Student: The target is a YokE-like PH domain-containing protein from Oscillospiraceae: MDEDEFAYLTFIGLHRFHSMSAHQRNFAYAVTNKRIIMAQMRSFRRTRMESVPLNAVLNLSFDNNDSIGIVKILLANDAICVGMSQESIDALSKRLTELLPVIQQYAQQLPTTES

The starting nanobody, numbered sequentially like the target, is: QLQLVESGGGLVQAGGSMRLSCAASGFIWNAVLGWHRQAPGKQRELVAKIRFLTTYYDDSVKGRFTISRDNTKNTVYLQMNSLKVEDTAVYYCAAWFNLLGGRLSYWGQGTQVTVSS

This is the structural model for those sequences.
């Protein structure tokens, strides 16, 4: 992370989840004041990292059906689904609700164009 | 897709009050949210918008209308007081994102507000 970057929260889930047989295994996620970082843990080498700018995320939504919880990260031209336990979804949703005002406050400091 | 659903419209007498609601899908932190209205035969016009704590109002509604946001319900509100017949219109909730390569906007389906004298 950059010098002035901090994480609001972190979580772990099955990256680009379609089903228990169709996903890219566990990634660690961090929602920071700048971006959402998505990293695949490797046993002894460089972490494979992806990130999306925080101001490129249209929304985060949750699905609490049955046995698998899904976090959906919606972008303009993509949607990243993350599979996790129902308990993890409930905890994440609660933390996001509590943190949303702080996230919004810092997000307004990102580059913006008034129209 | 991001979904915006308006509610709360209807018929009200001049001088009355009404609150419109717009429920947004999921958690949103970096959009400008707002309300436009379109009267019959007229162009759609901006009424009010909010980004975090910063608000804007059209001069025709300033002092009478208040835009607010409840992040726990992912909902934006338009409180309309001292309503006038000229406030009659379909009111649309909208969200705007300033992204690399352009601006994205999402619109609700609209809710009718009718102010009778």

Tutor: All the structures and binding outcomes we discuss are computed predictions, not measurements.

Student: Is the nanobody a worse binder after G26Q/N30D/F97V?

Tutor: Yes, it is predicted to bind far worse. In the parent, meaning the best design so far, CDR1 residue G26 grazes the target, N30 hydrogen-bonds to the backbone of target N55, and F97 in CDR3 rests against target L58. The candidate has no reliable pose, and no single mutation can be blamed.

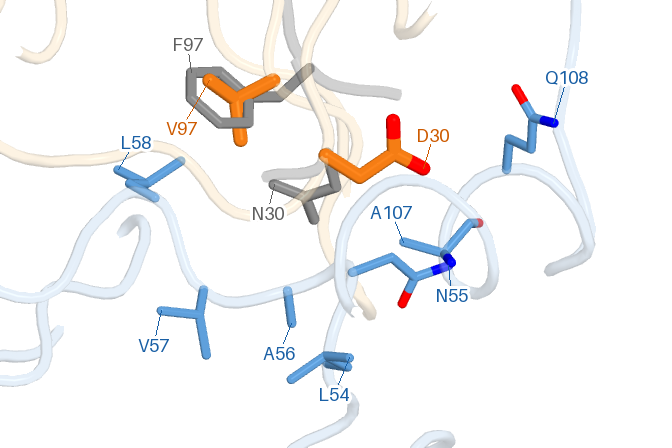
N30D and F97V are overlaid on the parent's pose near target N55 and L58, with old side chains gray, new ones orange and target residues blue. Here and below, any dashes link polar atoms that lie close in one sampled model; the text counts only contacts that most of the models share.

Student: Does F27S raise binding?

Tutor: No, it lowers predicted binding sharply. Binder F27 pairs backbone to backbone with target L60 and sets its ring against target F62, L96 and T97. With serine, the binder cannot be placed confidently, probably because such a small, polar side chain leaves this largely hydrophobic patch uncovered.

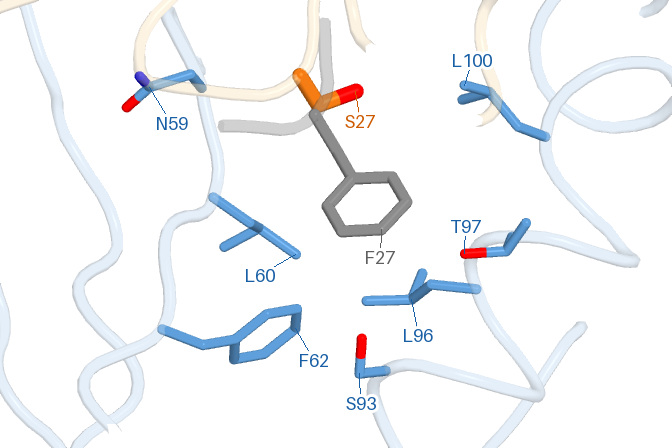
F27S is overlaid on the parent's pose beside target L60, F62, L96 and T97.

Student: Does W29L favor or disfavor binding?

Tutor: Neither, in the prediction, so the parent stays. Binder W29 hydrogen-bonds to the backbone of target L54 and touches target L54, V57, L60, L100, I103 and Q104. Leucine retains packing with L54, L60 and I103, while binder N30 trades target N55 for A107. The contacts don't explain why the losses cost so little.

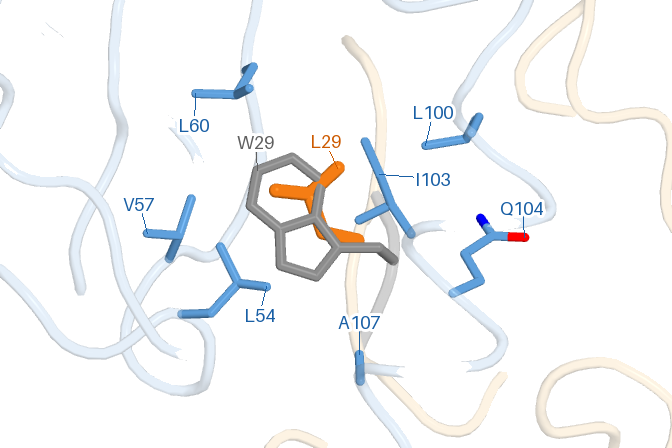
W29L is shown among target L54, V57, L60 and I103.

Student: Does the F52T candidate enhance binding?

Tutor: Yes, it enhances predicted binding and becomes the parent. F52, in the binder's CDR2, lies against target Q104, Q105 and Q108. Threonine instead hydrogen-bonds to Q108, and binder L104 gains contact with target L58. This polar face of the helix may suit a small residue better than a bulky aromatic one.

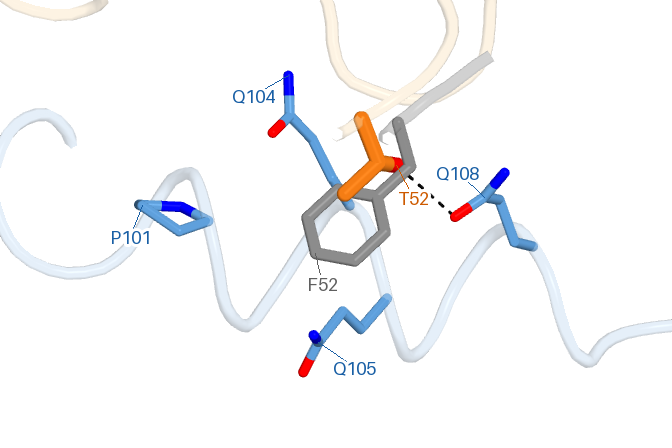
F52T is shown beside target Q104, Q105 and Q108.

Student: Does L53G/L100K/Y106I improve complementarity at the interface?

Tutor: Yes, modelled binding improves, and all three mutations carry forward. Binder position 53 has no stable contact either way. K100 touches target T113 but lacks the leucine's backbone hydrogen bond there and its contact with target T112, while I106 gives up target L58.

Elsewhere, binder W29 gains target I36 and binder L99 gains target L58, although binder S25 loses a hydrogen bond to target N59 and binder L104 leaves target A76. The new hydrophobic packing may outweigh the losses, but no mutation can be credited alone.

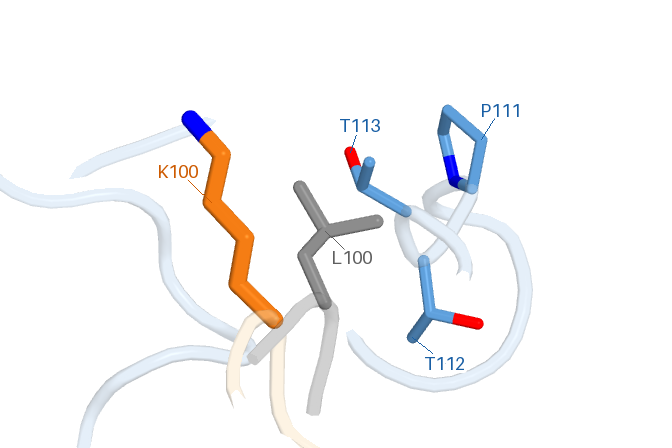
L100K is shown near target P111, T112 and T113.

Student: If the G102I candidate were built, would it beat this parent?

Tutor: Probably not; it is expected to fall far short. Binder G102 has no lasting target contact and the candidate has no dependable pose, so contacts offer no explanation. Perhaps CDR3 needs a backbone shape that glycine allows and branched isoleucine resists.

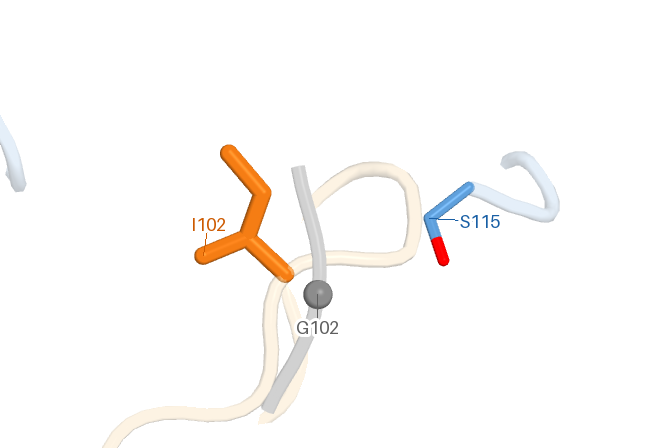
G102I is overlaid on the parent's pose near target S115.

Student: Is binding worse after T52F?

Tutor: Yes, it is predicted to be worse, so T52 stays. Phenylalanine replaces the hydrogen bond to target Q108 with packing against Q104 and Q108. Binder I28 and N71 gain hydrogen bonds to target Q104, but binder W29 loses target I36 and binder R51 loses Q108. Again, the ring seems a poor match here.

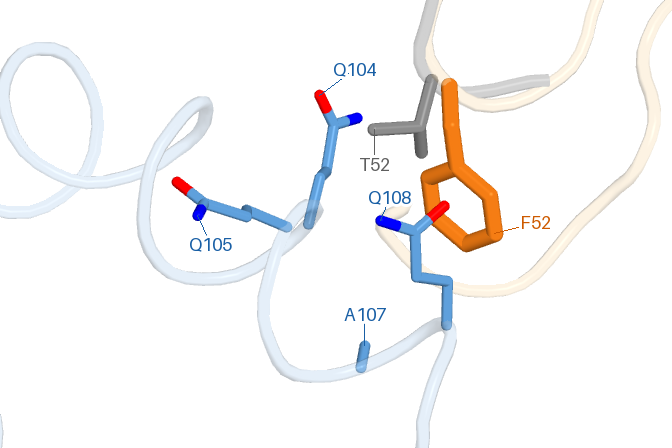
T52F is shown beside target Q104 and Q108.

Student: Tell me whether W29L/R51G/G101D raises binding.

Tutor: It doesn't; computed binding drops steeply. The pose shifts, binder L29 holds only target L54 and L60, and binder G51 cannot reach target Q108. Binder position 101 has no steady contact before or after. Hydrogen bonds from binder S25, N30 and T52 vanish, while binder I28 and N71 gain bonds to target Q104. The mutations' separate effects are unclear.

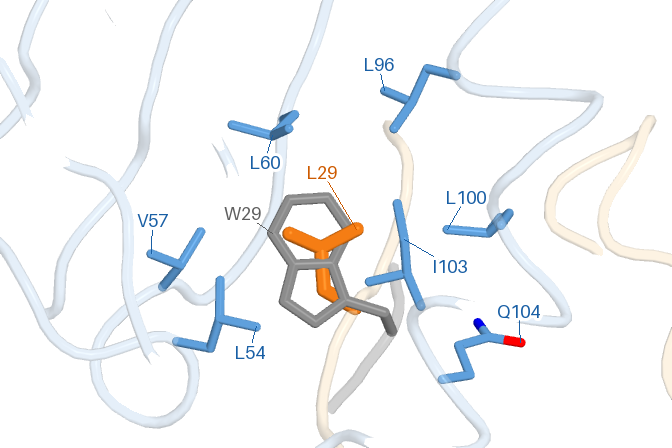
W29L is shown with target L54, L60, L100 and I103.

Student: Comment on whether N30M favors or disfavors binding.

Tutor: It strongly disfavors predicted binding. Methionine touches target N55 and A107 but loses the asparagine's hydrogen bond to the N55 backbone. Its side chain has no donor, which suggests that packing cannot replace the polar link to this target loop.

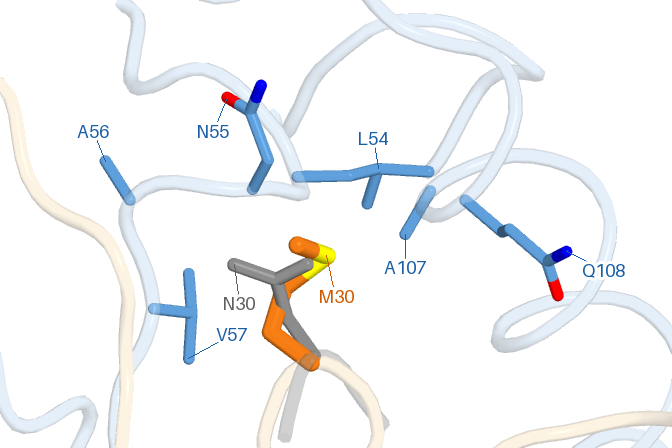
N30M is shown near target N55 and A107.

Student: Does W29L alone enhance binding in the current parent?

Tutor: No, it reduces modelled binding. Leucine keeps target V57, L60 and I103, but loses the rest of the tryptophan's contacts, including target I36 and the bond to the L54 backbone. Binder S25 and N30 also lose hydrogen bonds, though I28 gains one.

This mutation is neutral in the starting design, so tryptophan may matter more once it reaches I36. The drop is milder than with W29L/R51G/G101D, implying that at least one of those other mutations adds a cost.

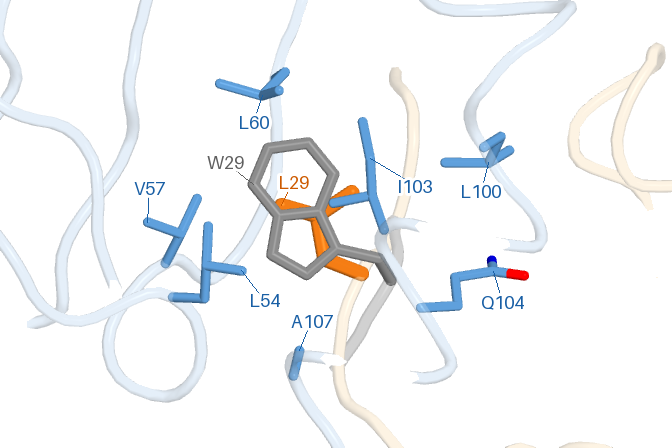
W29L is shown among target V57, L60 and I103.

Student: Does I28P/W29L/K100P improve the fit to the target?

Tutor: No, predicted binding worsens greatly. In the parent, binder I28 only skims the target, W29 fills a hydrophobic patch, and K100 touches target T113. No trustworthy pose emerges for the candidate. Proline restricts the backbone and removes its amide hydrogen, so distorted loops might compound the loss of tryptophan.

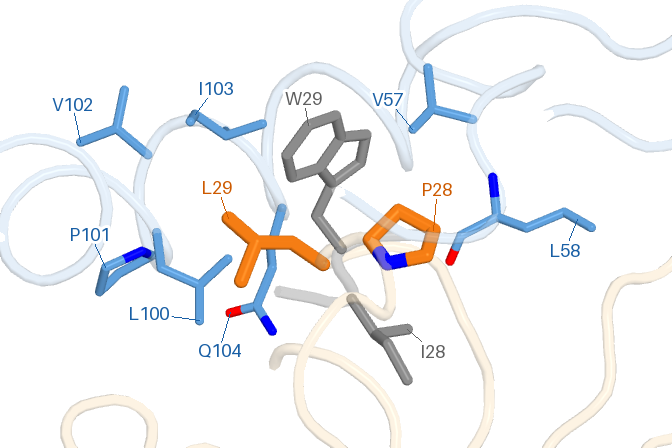
W29L and I28P are overlaid on the parent's pose near target V57, L100 and Q104.

Student: Assuming F97W were built, would it outdo the parent?

Tutor: Probably not; the prediction puts it far behind. Binder F97 sits against L58 on a target strand, and with tryptophan the binding pose is uncertain. Both are aromatic, so the larger ring may simply not fit.

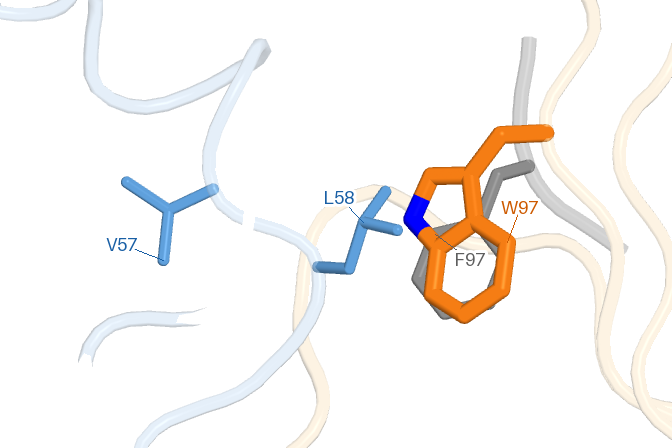
F97W is shown beside target V57 and L58.

Student: Does the nanobody bind worse than the parent after L99H?

Tutor: Yes, it is computed to bind much worse. Binder L99 presses against target L58, whereas histidine only brushes target A76 and E114. New contacts from binder I28 and T52 to the target's helix apparently don't compensate. Target L58 seems to prefer a nonpolar neighbor.

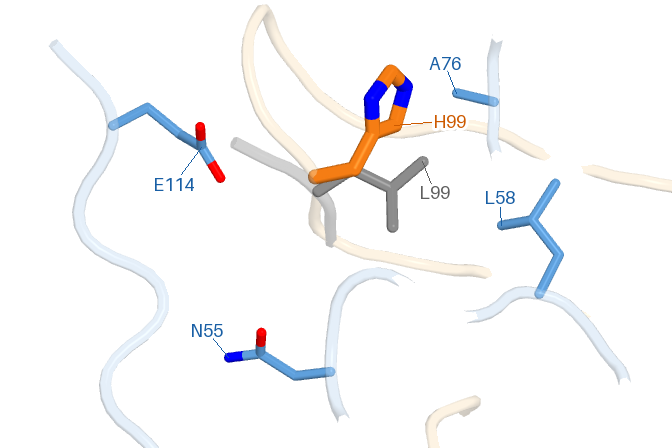
L99H is shown with target L58, A76 and E114.

Student: Say whether I28P/W29L/I106Y raises binding.

Tutor: It doesn't; expected binding falls a long way. The parent's I28 makes glancing contact, its W29 packs extensively, and its I106 has no stable target partner. The candidate cannot be positioned reliably. It shares I28P/W29L with another poor candidate, casting suspicion on that pair, but the proline's own effect isn't isolated.

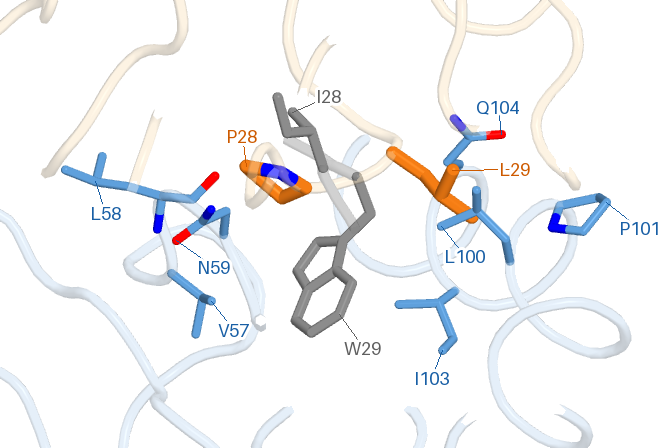
W29L and I28P are overlaid on the parent's pose near target L58, N59 and I103.

Student: Would F27Y favor or disfavor binding?

Tutor: It favors predicted binding, and this candidate becomes the parent. Tyrosine preserves the backbone pairing with target L60 and the ring's contacts with target F62, L96, T97 and L100. It adds hydrogen bonds to target S93, both backbone and side chain, and to T97. Binder N71 also bonds to target Q104. The gain plausibly comes from the hydroxyl finding polar partners at the edge of a hydrophobic patch.

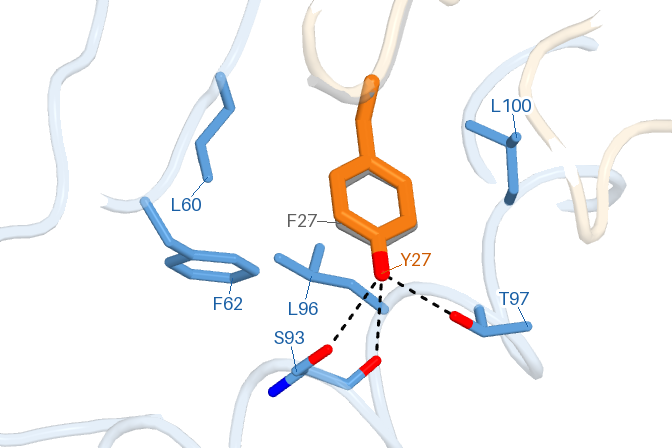
F27Y is shown among target F62, S93, L96 and T97.

Student: Does the T52G candidate enhance binding?

Tutor: No, modelled binding is essentially unaltered, and T52 stays. In this parent, threonine only grazes target Q104, Q105 and Q108. Glycine just brushes Q108, and binder N71 loses its bond to Q104. This suggests that F52T helps more by removing bulk than by adding a hydrogen bond.

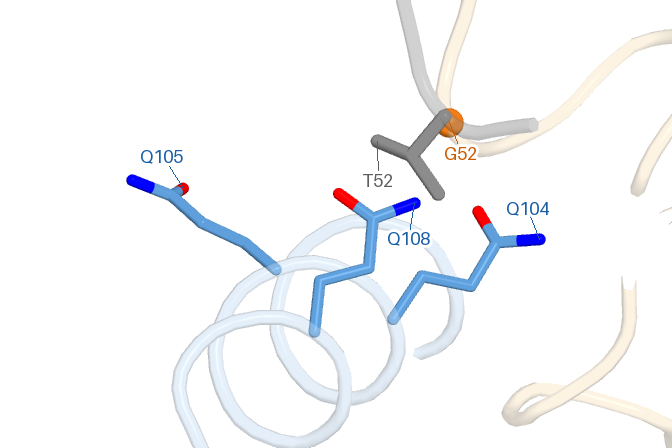
T52G is shown beside target Q104, Q105 and Q108.

Student: Does Y27H improve complementarity?

Tutor: No, predicted binding becomes far worse. Histidine keeps the backbone pairing with target L60 and touches target F62, L96 and T97, but loses target L100 and the hydrogen bonds to S93 and T97. Binder S25 and N71 lose hydrogen bonds too. The smaller, more polar ring probably offers neither tyrosine's reach nor its hydrophobic cover.

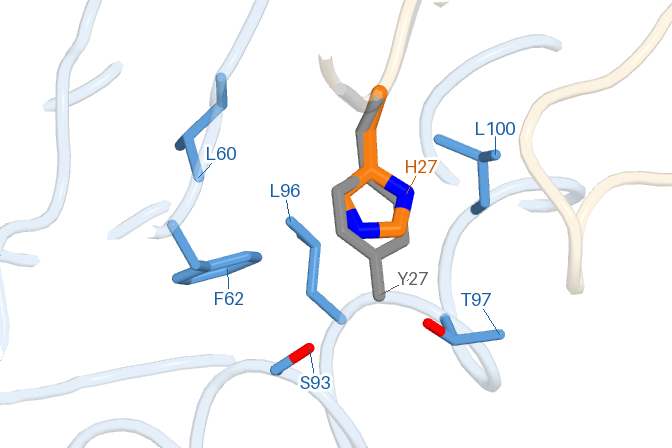
Y27H is shown among target F62, S93, T97 and L100.

Student: If Y27L/R51K/R103S were built, would it beat the parent?

Tutor: Probably not; it is predicted to fall short. Binder L27 retains target L60, F62, L96 and T97, but lacks the hydroxyl's bonds and the contact with target L100. Binder K51 scarcely reaches target Q108, S103 forfeits the arginine's salt bridge to target E114, and binder N30 leaves target A107. Any of these could contribute. The decline is smaller than with Y27H, hinting that hydrophobicity matters at position 27.

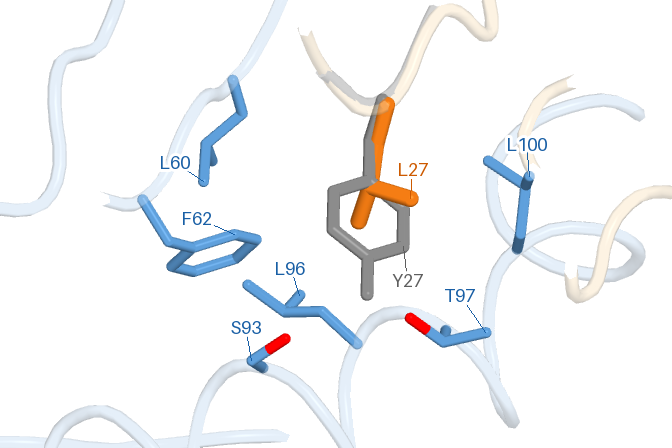
Y27L is shown with target L60, F62, L96 and T97.

Student: Is the nanobody a worse binder after R51Q?

Tutor: No, it is expected to bind about the same, and the parent is kept. Binder R51 lies against target Q108, which glutamine hardly touches, and binder S25 and N71 lose hydrogen bonds. Neither the arginine's charge nor its packing seems essential.

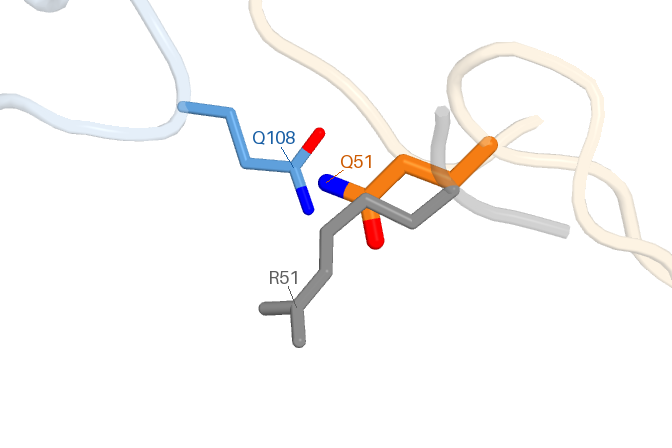
R51Q is shown beside target Q108.

Student: Which design comes out best overall?

Tutor: The one carrying F27Y/F52T/L53G/L100K/Y106I. It is predicted to bind far better than the start, with a confidently modelled interface. Its sequence is: QLQLVESGGGLVQAGGSMRLSCAASGYIWNAVLGWHRQAPGKQRELVAKIRTGTTYYDDSVKGRFTISRDNTKNTVYLQMNSLKVEDTAVYYCAAWFNLKGGRLSIWGQGTQVTVSS

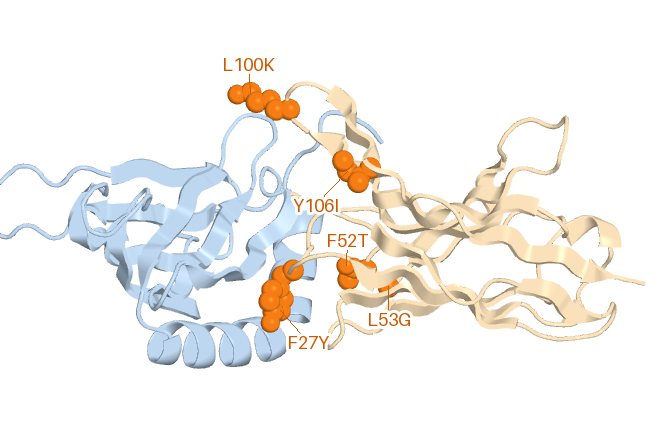
The whole complex shows the target in pale blue, the binder in pale orange, and side chains that differ from the start as orange spheres.

Student: So what does this target want from a binder?

Tutor: The predictions favor an interface led by CDR1. Binder position 27 does best with tyrosine, which pairs with the target's strand at L60, covers F62 and L96, and hydrogen-bonds to S93 and T97. In the improved designs, position 29 prefers tryptophan's broad hydrophobic surface and its bond to the target's L54 backbone. Position 30 prefers asparagine, which bonds to the backbone of target N55.

In CDR3, they favor nonpolar side chains around target L58, supplied by binder F97, L99 and L104, and glycine at 102. In CDR2, a small residue suits position 52, facing the target's glutamines, while position 51 accepts arginine or glutamine.

They argue against serine or histidine at binder position 27, methionine at 30, phenylalanine at 52, tryptophan at 97, histidine at 99 and isoleucine at 102. Prolines at 28 and 100 also look risky, though they appear only alongside other mutations.